# A nanobody meets a GIY-YIG nuclease

Our target is a bacterial protein of the GIY-YIG nuclease superfamily, possibly just one domain of it. The site we are looking at spans strands, helices and loops, and it mixes charged side chains with hydrophobic ones.

Here is the target: MLLQVSMMYVYILKSLKIPERYYVGSTHDLKRRLKEHNAGYSHHTNRYKPWRIELYLGFTDERKARKFETYLKSGSGRAFAKMHF

And here is the starting nanobody, our binder: QVQLQESGGGLVQAGGSLRLSCAASGRTFNINEMAWFRQTPGKEREFVAAIDFVLEVTLYADSVKGRLTISRGNAKNTVSLQMNVLKPDDTAVYYCAAHDPLYLNGYRYWGQGTQVTVSS

Co-folded model of the target and the binder:
């Protein structure tokens, strides 16, 4: 098991305030990033806090993680289902 | 399947306290998160508090921060909601919910609810 590799996570948040609202992001630290979103540091996510993590995917290659994040953001929740690439 | 059973509801004076409990039974090994929601007549069900067992994170609605505290209970797959400084507008049916990570659509399991009534 390779545990020394720094992981980049692409994650999906779901709003606990407004059902059906979700947000896609990426981070090296899921717990810290969730705390930041729920503290209202980003105006894109502040309107719908609190957020919970619905799903996250770990990548060993940061460039691939950012490319995947960008892909997910170019589509809506329906585009997520097309991730069966 | 998973069954959720709430307890601890009742009638309390404004400024008082209650402790709600929720126990999960059945096939609970996948449950990674439990939460409390509440609903008043004529309104949508609203989020109160959640605890994620994997990330060890607690979450609260702004309206309850500092007054309500979610924690793990004594038994495995049990959570509690300590409710302090209760206000009449905290009156609601409180529902326990649980997330199953194999079910990518929020909370899969729900209890039947327990009534909390706060009199002024």
């Amino acid at each position: 098991m390779l545990l020394q590799v720094s992981m980049m996570y692409v994650y999906i948040l779901k709003s606990l305030k407004i059902p059906e609202r979700y947000y896609v992001g990426s981070t090296h630290d899921l717990k810290r990033r969730l705390k930041e979103h729920n503290a209202g540091y980003s105006h894109h996510t502040n309107r719908y806090k609190p957020w919970r993590i619905e799903l996250y995917l770990g990548f060993t290659d940061e460039r691939k993680a950012r490319k995947f994040e960008t892909y997910l953001k170019s589509g809506s929740g329906r585009a997520f289902a097309k991730m069966h690439f | 399947q998973v069954q959720l059973q709430e307890s601890g509801g009742g009638l309390v004076q404004a400024g008082g306290s209650l402790r709600l409990s929720c126990a999960a039974s059945g096939r609970t090994f996948n449950i990674n998160e439990m939460a409390w929601f509440r609903q008043t007549p004529g309104k949508e069900r609203e989020f109160v508090a959640a605890i994620d067992f994997v990330l060890e994170v607690t979450l609260y609605a702004d309206s309850v921060k500092g007054r309500l505290t979610i924690s793990r209970g004594n038994a495995k797959n049990t959570v509690s909601l300590q409710m302090n400084v209760l206000k009449p507008d905290d009156t609601a049916v409180y529902y326990c919910a649980a997330h199953d990570p194999l079910y990518l659509n929020g909370y899969r399991y729900w209890g039947q609810g327990t009534q909390v009534t706060v009199s002024s």

Numbering runs sequentially along each chain and follows no antibody scheme. Every structure and every shift in binding is computed, and none is measured. At each step we mutate the best design so far, and we carry the change forward only if it is predicted to improve on that design.

## Around target Arg52 and Lys31

We begin with p.Glu33Asp and p.Tyr107Val together. Binder Glu33, in CDR1, forms a salt bridge with target Arg52, while binder Tyr107, in CDR3, rests against target Leu16 and Arg52. Per the model, the pair probably impairs recognition severely, and no reliable binding arrangement emerges. Both mutations shorten a side chain that reaches the same arginine, so this step cannot separate their effects.

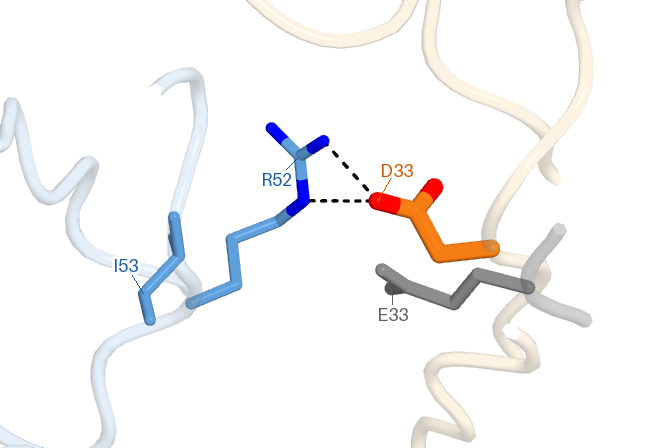
The p.Glu33Asp mutation beside target Arg52 and Ile53, with the old side chain in gray, the new one in orange and target residues in blue. Dashes in these pictures mark polar contacts in a single prediction; the text goes by what most predictions agree on, which may be fewer bonds.

Now take p.Leu55Gly, in CDR2, where the binder's leucine only grazes target Lys31 and Ile53. The variant is predicted to bind far worse, and it cannot be placed on the target with confidence. Such light contacts hardly explain so large a loss, though glycine may make the loop too flexible.

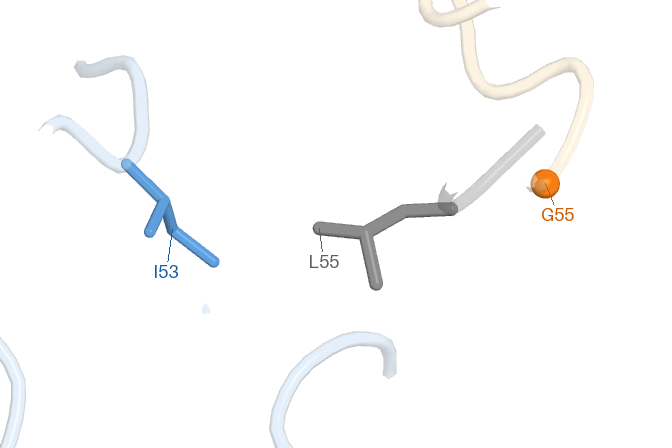
The p.Leu55Gly variant laid onto the earlier design's pose, near target Ile53.

Next comes p.Phe29Ser, at a CDR1 position with no lasting contact with the target. In the prediction, the change seems to do essentially nothing. Serine makes no stable contact either, which may be why losing a large ring matters so little. We keep the phenylalanine.

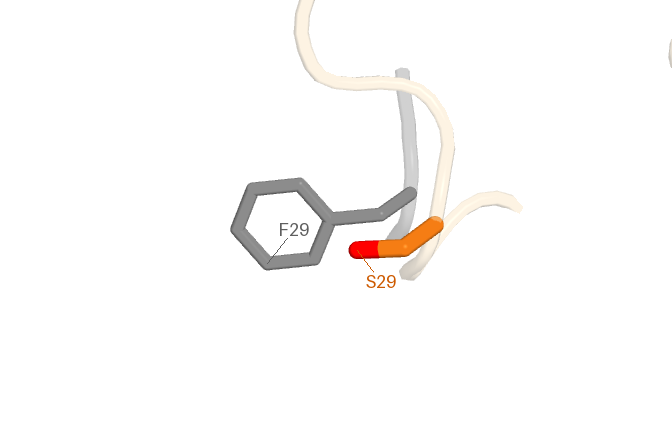
The p.Phe29Ser mutation, with no target residue near enough to be drawn.

Here we examine p.Tyr107Val alone, replacing the ring that lies against target Leu16 and Arg52. Predicted binding is greatly diminished, with no convincing complex. So this mutation is enough to produce a loss like that of our opening step, and the effect of p.Glu33Asp remains unknown. A short, branched valine probably cannot cover the surface that the ring does.

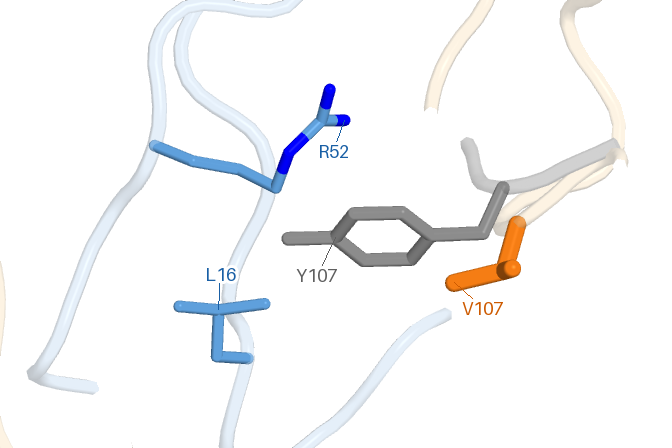
The p.Tyr107Val mutation beside target Leu16 and Arg52.

Back in CDR2, p.Leu59Met changes a leucine that leans on target Arg52. Per the model, it probably enhances recognition, and it becomes part of the best design so far. Methionine touches target Leu16 as well as Arg52, plausibly because its longer, flexible chain can span the two. The neighbors adjust too: binder Val57 gains contact with target Leu34, and binder Glu56 loses its backbone hydrogen bond to target Lys31.

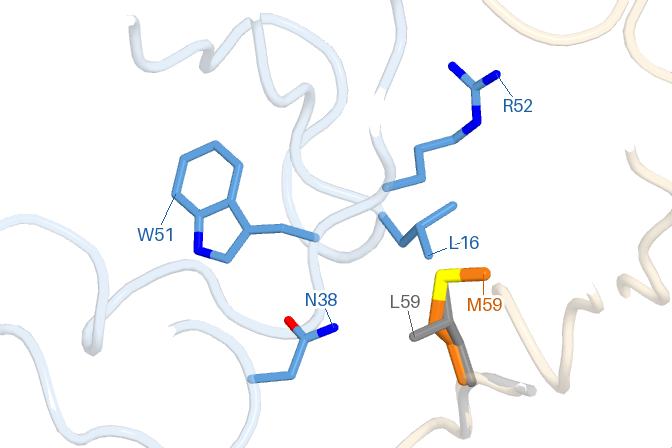
The p.Leu59Met mutation among target Leu16, Asn38, Trp51 and Arg52.

## Hydrophobic contacts in CDR2 and CDR3

With Met59 in place, binder Leu55 sits against target Leu30, and we try p.Leu55Gln. The variant is predicted to bind far worse and finds no well-defined position on the target. Glutamine keeps much of leucine's bulk but ends in a polar amide, which suggests that size alone is not enough here.

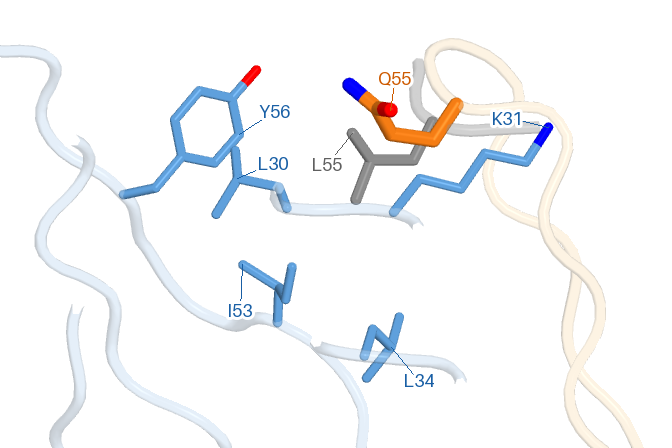
The p.Leu55Gln variant laid onto the earlier design's pose, with target Leu30, Lys31, Leu34, Ile53 and Tyr56.

Our next step pairs p.Leu104Val with p.Gly106Val. Binder Leu104 contacts target Phe85, and the backbone of binder Gly106 hydrogen-bonds to target Glu54. The change seems to hurt badly, leaving the modelled complex uncertain. One valine may fall short of the phenylalanine, or the other may crowd a backbone that lies close to the target strand. We cannot tell which.

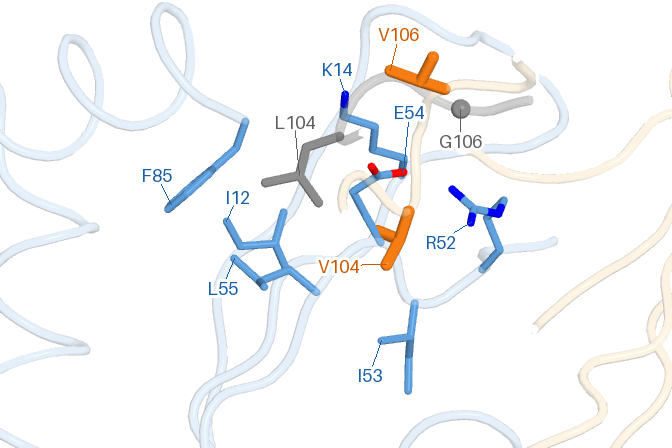
The p.Leu104Val and p.Gly106Val variant laid onto the earlier design's pose, with target residues including Glu54, Leu55 and Phe85.

Consider now p.Val57Leu with p.Leu104Ala. Binder Val57 nestles against target Lys31 and Leu34, and binder Leu104 against target Phe85. Computed binding is sharply diminished, and there is no dependable structure to inspect. Leucine could be too bulky beside the helix, and alanine could leave the phenylalanine uncovered, but neither mutation is tested alone.

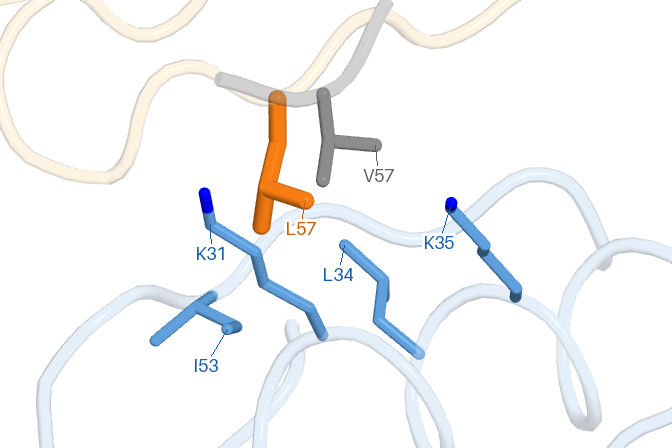
The p.Val57Leu mutation near target Lys31, Leu34, Lys35 and Ile53.

What about p.Tyr107Phe? This removes only the hydroxyl from the ring resting on target Leu16 and Arg52. Per the model, it probably enhances recognition, and we carry it forward alongside Met59. Phenylalanine has the same partners, so the contacts alone do not explain the gain. Perhaps a less polar ring better suits the leucine and the hydrocarbon stretch of the arginine, while keeping the breadth that valine lacks.

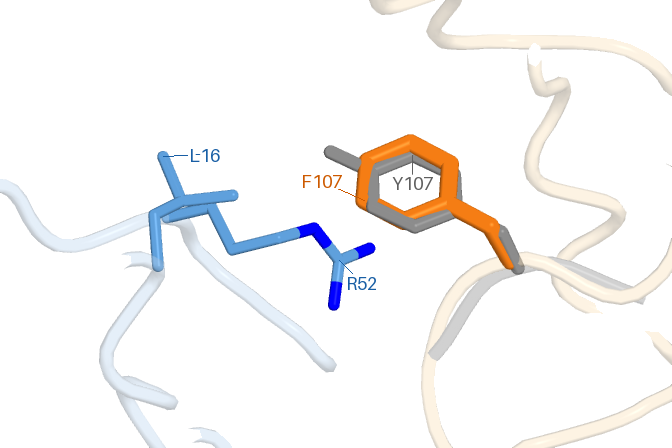
The p.Tyr107Phe mutation beside target Leu16 and Arg52.

## Charged side chains on the target's strands and helix

We turn to p.Asn105Arg. This binder asparagine hydrogen-bonds to target Lys14 and, through its backbone, to target Glu54. The variant is predicted to bind worse. Arginine keeps the backbone bond and reaches the main chain of target Lys82, but the bond to Lys14 is gone. That may be a poor exchange, especially as it brings a positive charge near a lysine.

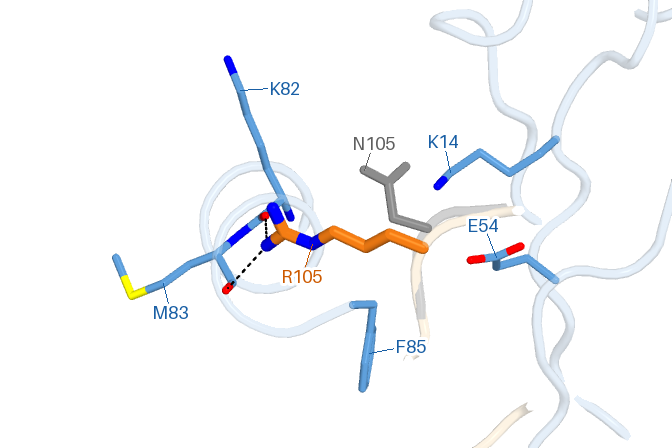
The p.Asn105Arg mutation with target Lys14, Glu54, Lys82, Met83 and Phe85.

Now we combine p.Met59Leu and p.His99Arg. Binder Met59 spans target Leu16 and Arg52, and binder His99 hydrogen-bonds to that arginine. In the prediction, the pair seems to hurt a great deal. The new arginine engages target Glu54 through a salt bridge, packing and a hydrogen bond to its backbone, yet it also sits close to the positive charge of target Arg52. Leucine gives up target Leu16, and binder Glu33, Leu55 and Val57 lose their packing against target Arg52, Ile53 and Leu34, respectively. Repulsion may contribute, but remember that we are also undoing an earlier gain.

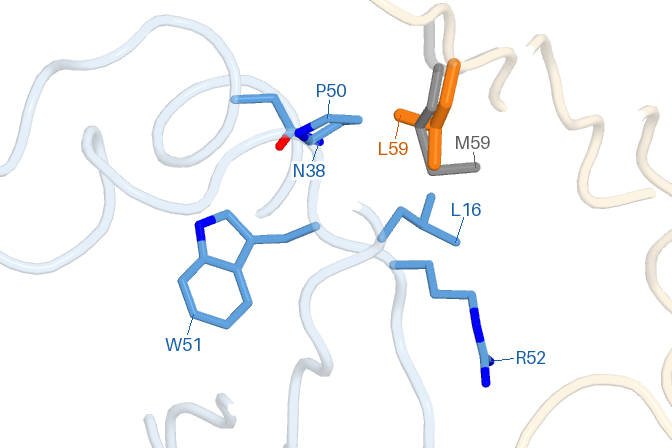
The p.Met59Leu mutation among target Leu16, Asn38, Pro50, Trp51 and Arg52.

Here we examine p.Glu56Gln, at a binder glutamate that only brushes target Lys31. Predicted binding is essentially unaffected, so the glutamate stays. Glutamine brushes the lysine just as lightly, suggesting that the negative charge contributes little in this setting.

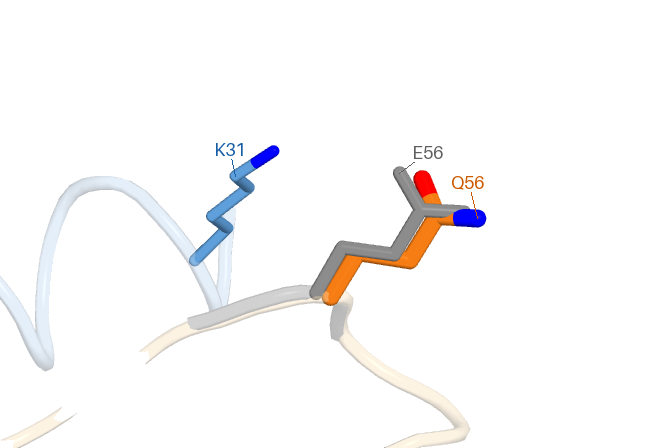
The p.Glu56Gln mutation beside target Lys31.

Suppose we pair p.Met59Leu with p.His99Asp, again replacing the methionine that covers target Leu16 and Arg52 and the histidine bonded to that arginine. Per the model, this probably impairs recognition severely, and no trustworthy arrangement appears. You might expect aspartate to suit an arginine, but it may be too short, or be repelled by target Glu54. With position 59 also changed, we cannot assign the loss to it.

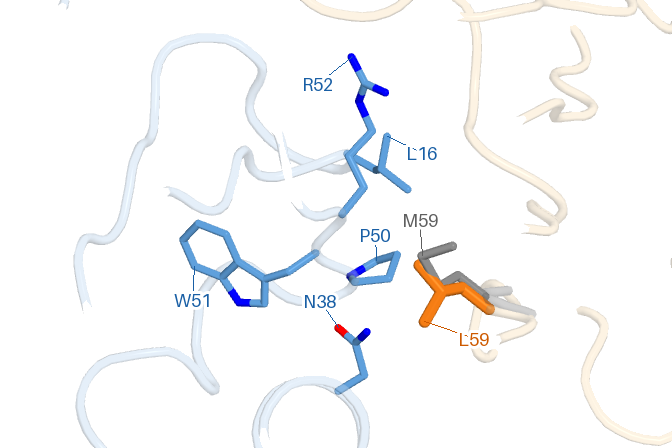
The p.Met59Leu half of the pair, with target Leu16, Asn38, Pro50, Trp51 and Arg52.

Over by the helix, p.Val57Asp replaces the valine lying against target Lys31 and Leu34. The change seems to hurt predicted binding greatly, and the nanobody's placement becomes uncertain. Despite the nearby lysines, this spot probably calls for nonpolar contact, since partly burying a carboxylate means stripping away its water.

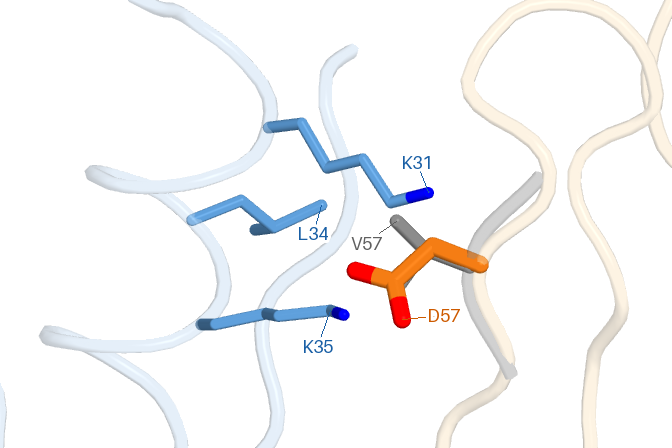
The p.Val57Asp variant laid onto the earlier design's pose, near target Lys31, Leu34 and Lys35.

## Along the target strand from Arg52 to Leu55

Next is p.Phe107Pro, at the binder ring that covers target Leu16 and Arg52. The variant is predicted to bind worse. Proline makes no sustained contact, and binder Asn105 and Gly106 both lose their backbone hydrogen bonds to target Glu54. A likely reading is that proline both removes the aromatic surface and bends the loop away from the strand.

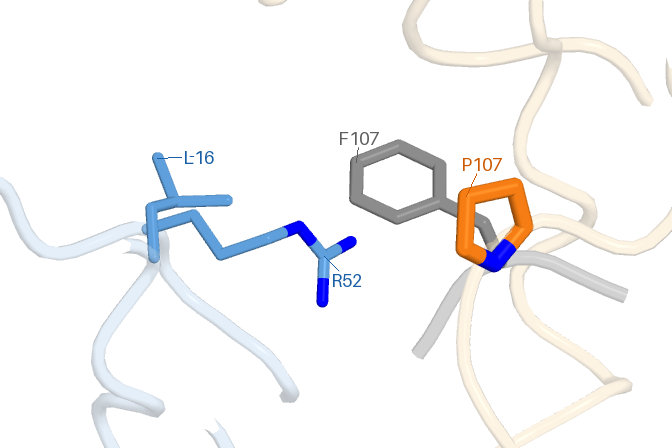
The p.Phe107Pro mutation beside target Leu16 and Arg52.

Now consider p.Glu33Gln together with p.Glu56Gln. Binder Glu33 lies along target Arg52 and forms a salt bridge with it, while binder Glu56 just skims target Lys31. Computed binding is enhanced, and both mutations join the best design so far.

Gln33 still lies along the arginine, now hydrogen-bonding to it and to the backbone of target Ile53. Gln56 remains on the fringe of the lysine. Elsewhere, binder Leu55 gains a backbone hydrogen bond to target Lys31, and binder His99 loses its bond to target Arg52. Since p.Glu56Gln alone makes little difference, Gln33 is the likelier source of the gain, though the two could cooperate. Its amide can both donate and accept hydrogen bonds, whereas a carboxylate only accepts.

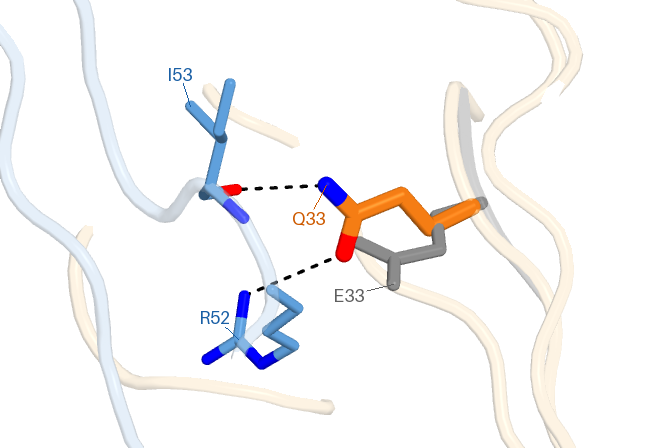
The p.Glu33Gln mutation beside target Arg52 and Ile53.

With p.Leu55Ser we change a binder leucine that now touches target Leu30 and Ile53, besides making that backbone bond to Lys31. Per the model, it probably impairs recognition severely. Serine hardly reaches the lysine, and although binder Val57 picks up target Lys35, binder Gly106 loses its backbone bond to target Glu54. Removing a hydrophobic anchor may shift the nanobody enough to disturb another loop.

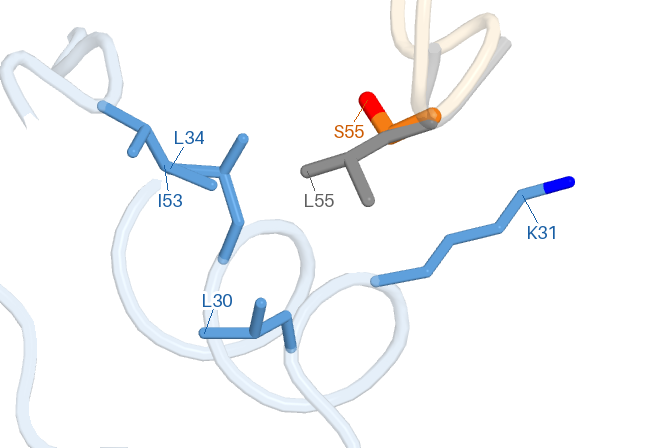
The p.Leu55Ser mutation among target Leu30, Lys31, Leu34 and Ile53.

Then we take p.Leu55Glu with p.Leu104Val. Binder Leu55 has those same contacts with target Leu30, Ile53 and Lys31, and binder Leu104 rests on the target's own Leu55 and on its Phe85. The variant is predicted to bind far worse, with no credible bound arrangement. A charge on one hydrophobic patch and a shorter side chain on the other could each be costly, and this step does not distinguish them.

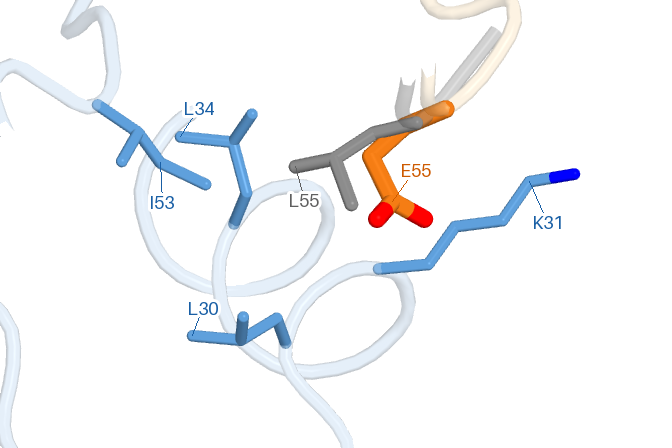
The p.Leu55Glu mutation among target Leu30, Lys31, Leu34 and Ile53.

## The whole interface

The best design overall carries p.Glu33Gln, p.Glu56Gln, p.Leu59Met and p.Tyr107Phe. It is predicted to bind far better than the starting nanobody, and its interface is modelled with confidence.

Here is its sequence: QVQLQESGGGLVQAGGSLRLSCAASGRTFNINQMAWFRQTPGKEREFVAAIDFVLQVTMYADSVKGRLTISRGNAKNTVSLQMNVLKPDDTAVYYCAAHDPLYLNGFRYWGQGTQVTVSS

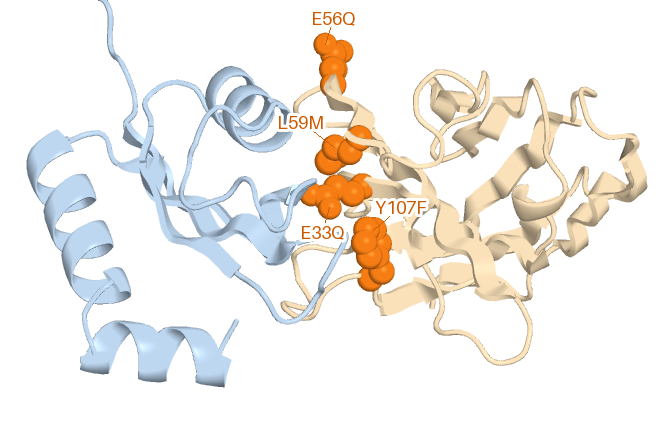
The whole final complex, with the target in pale blue, the binder in pale orange and side chains that differ from the start as orange spheres.

So what does this target want? Around target Leu16 and Arg52, the predictions favor broad nonpolar cover: methionine at binder position 59 and phenylalanine at 107, with the unchanged framework Phe47 resting on target Leu16 and Pro50. At binder position 33, they appear to favor an amide that bonds to both the arginine and the neighboring backbone.

By the target helix, they favor keeping the binder's hydrophobic Leu55 and Val57. In CDR3, they favor keeping Asn105, whose backbone joins that of Gly106 in bonding to target Glu54. Binder Leu104 covers target Leu55 and Phe85, although the case for keeping it, like that for Gly106 and His99, rests on paired mutations. Binder positions 29 and 56 tolerate the substitutions tried.

Within the binder, the predictions disfavor glycine or polar side chains at 55, aspartate at 57, arginine at 105, and valine or proline at 107. For all the charge on this site, they favor well-fitted hydrophobic side chains supported by hydrogen bonds, and no variant that introduces a charged residue comes out ahead.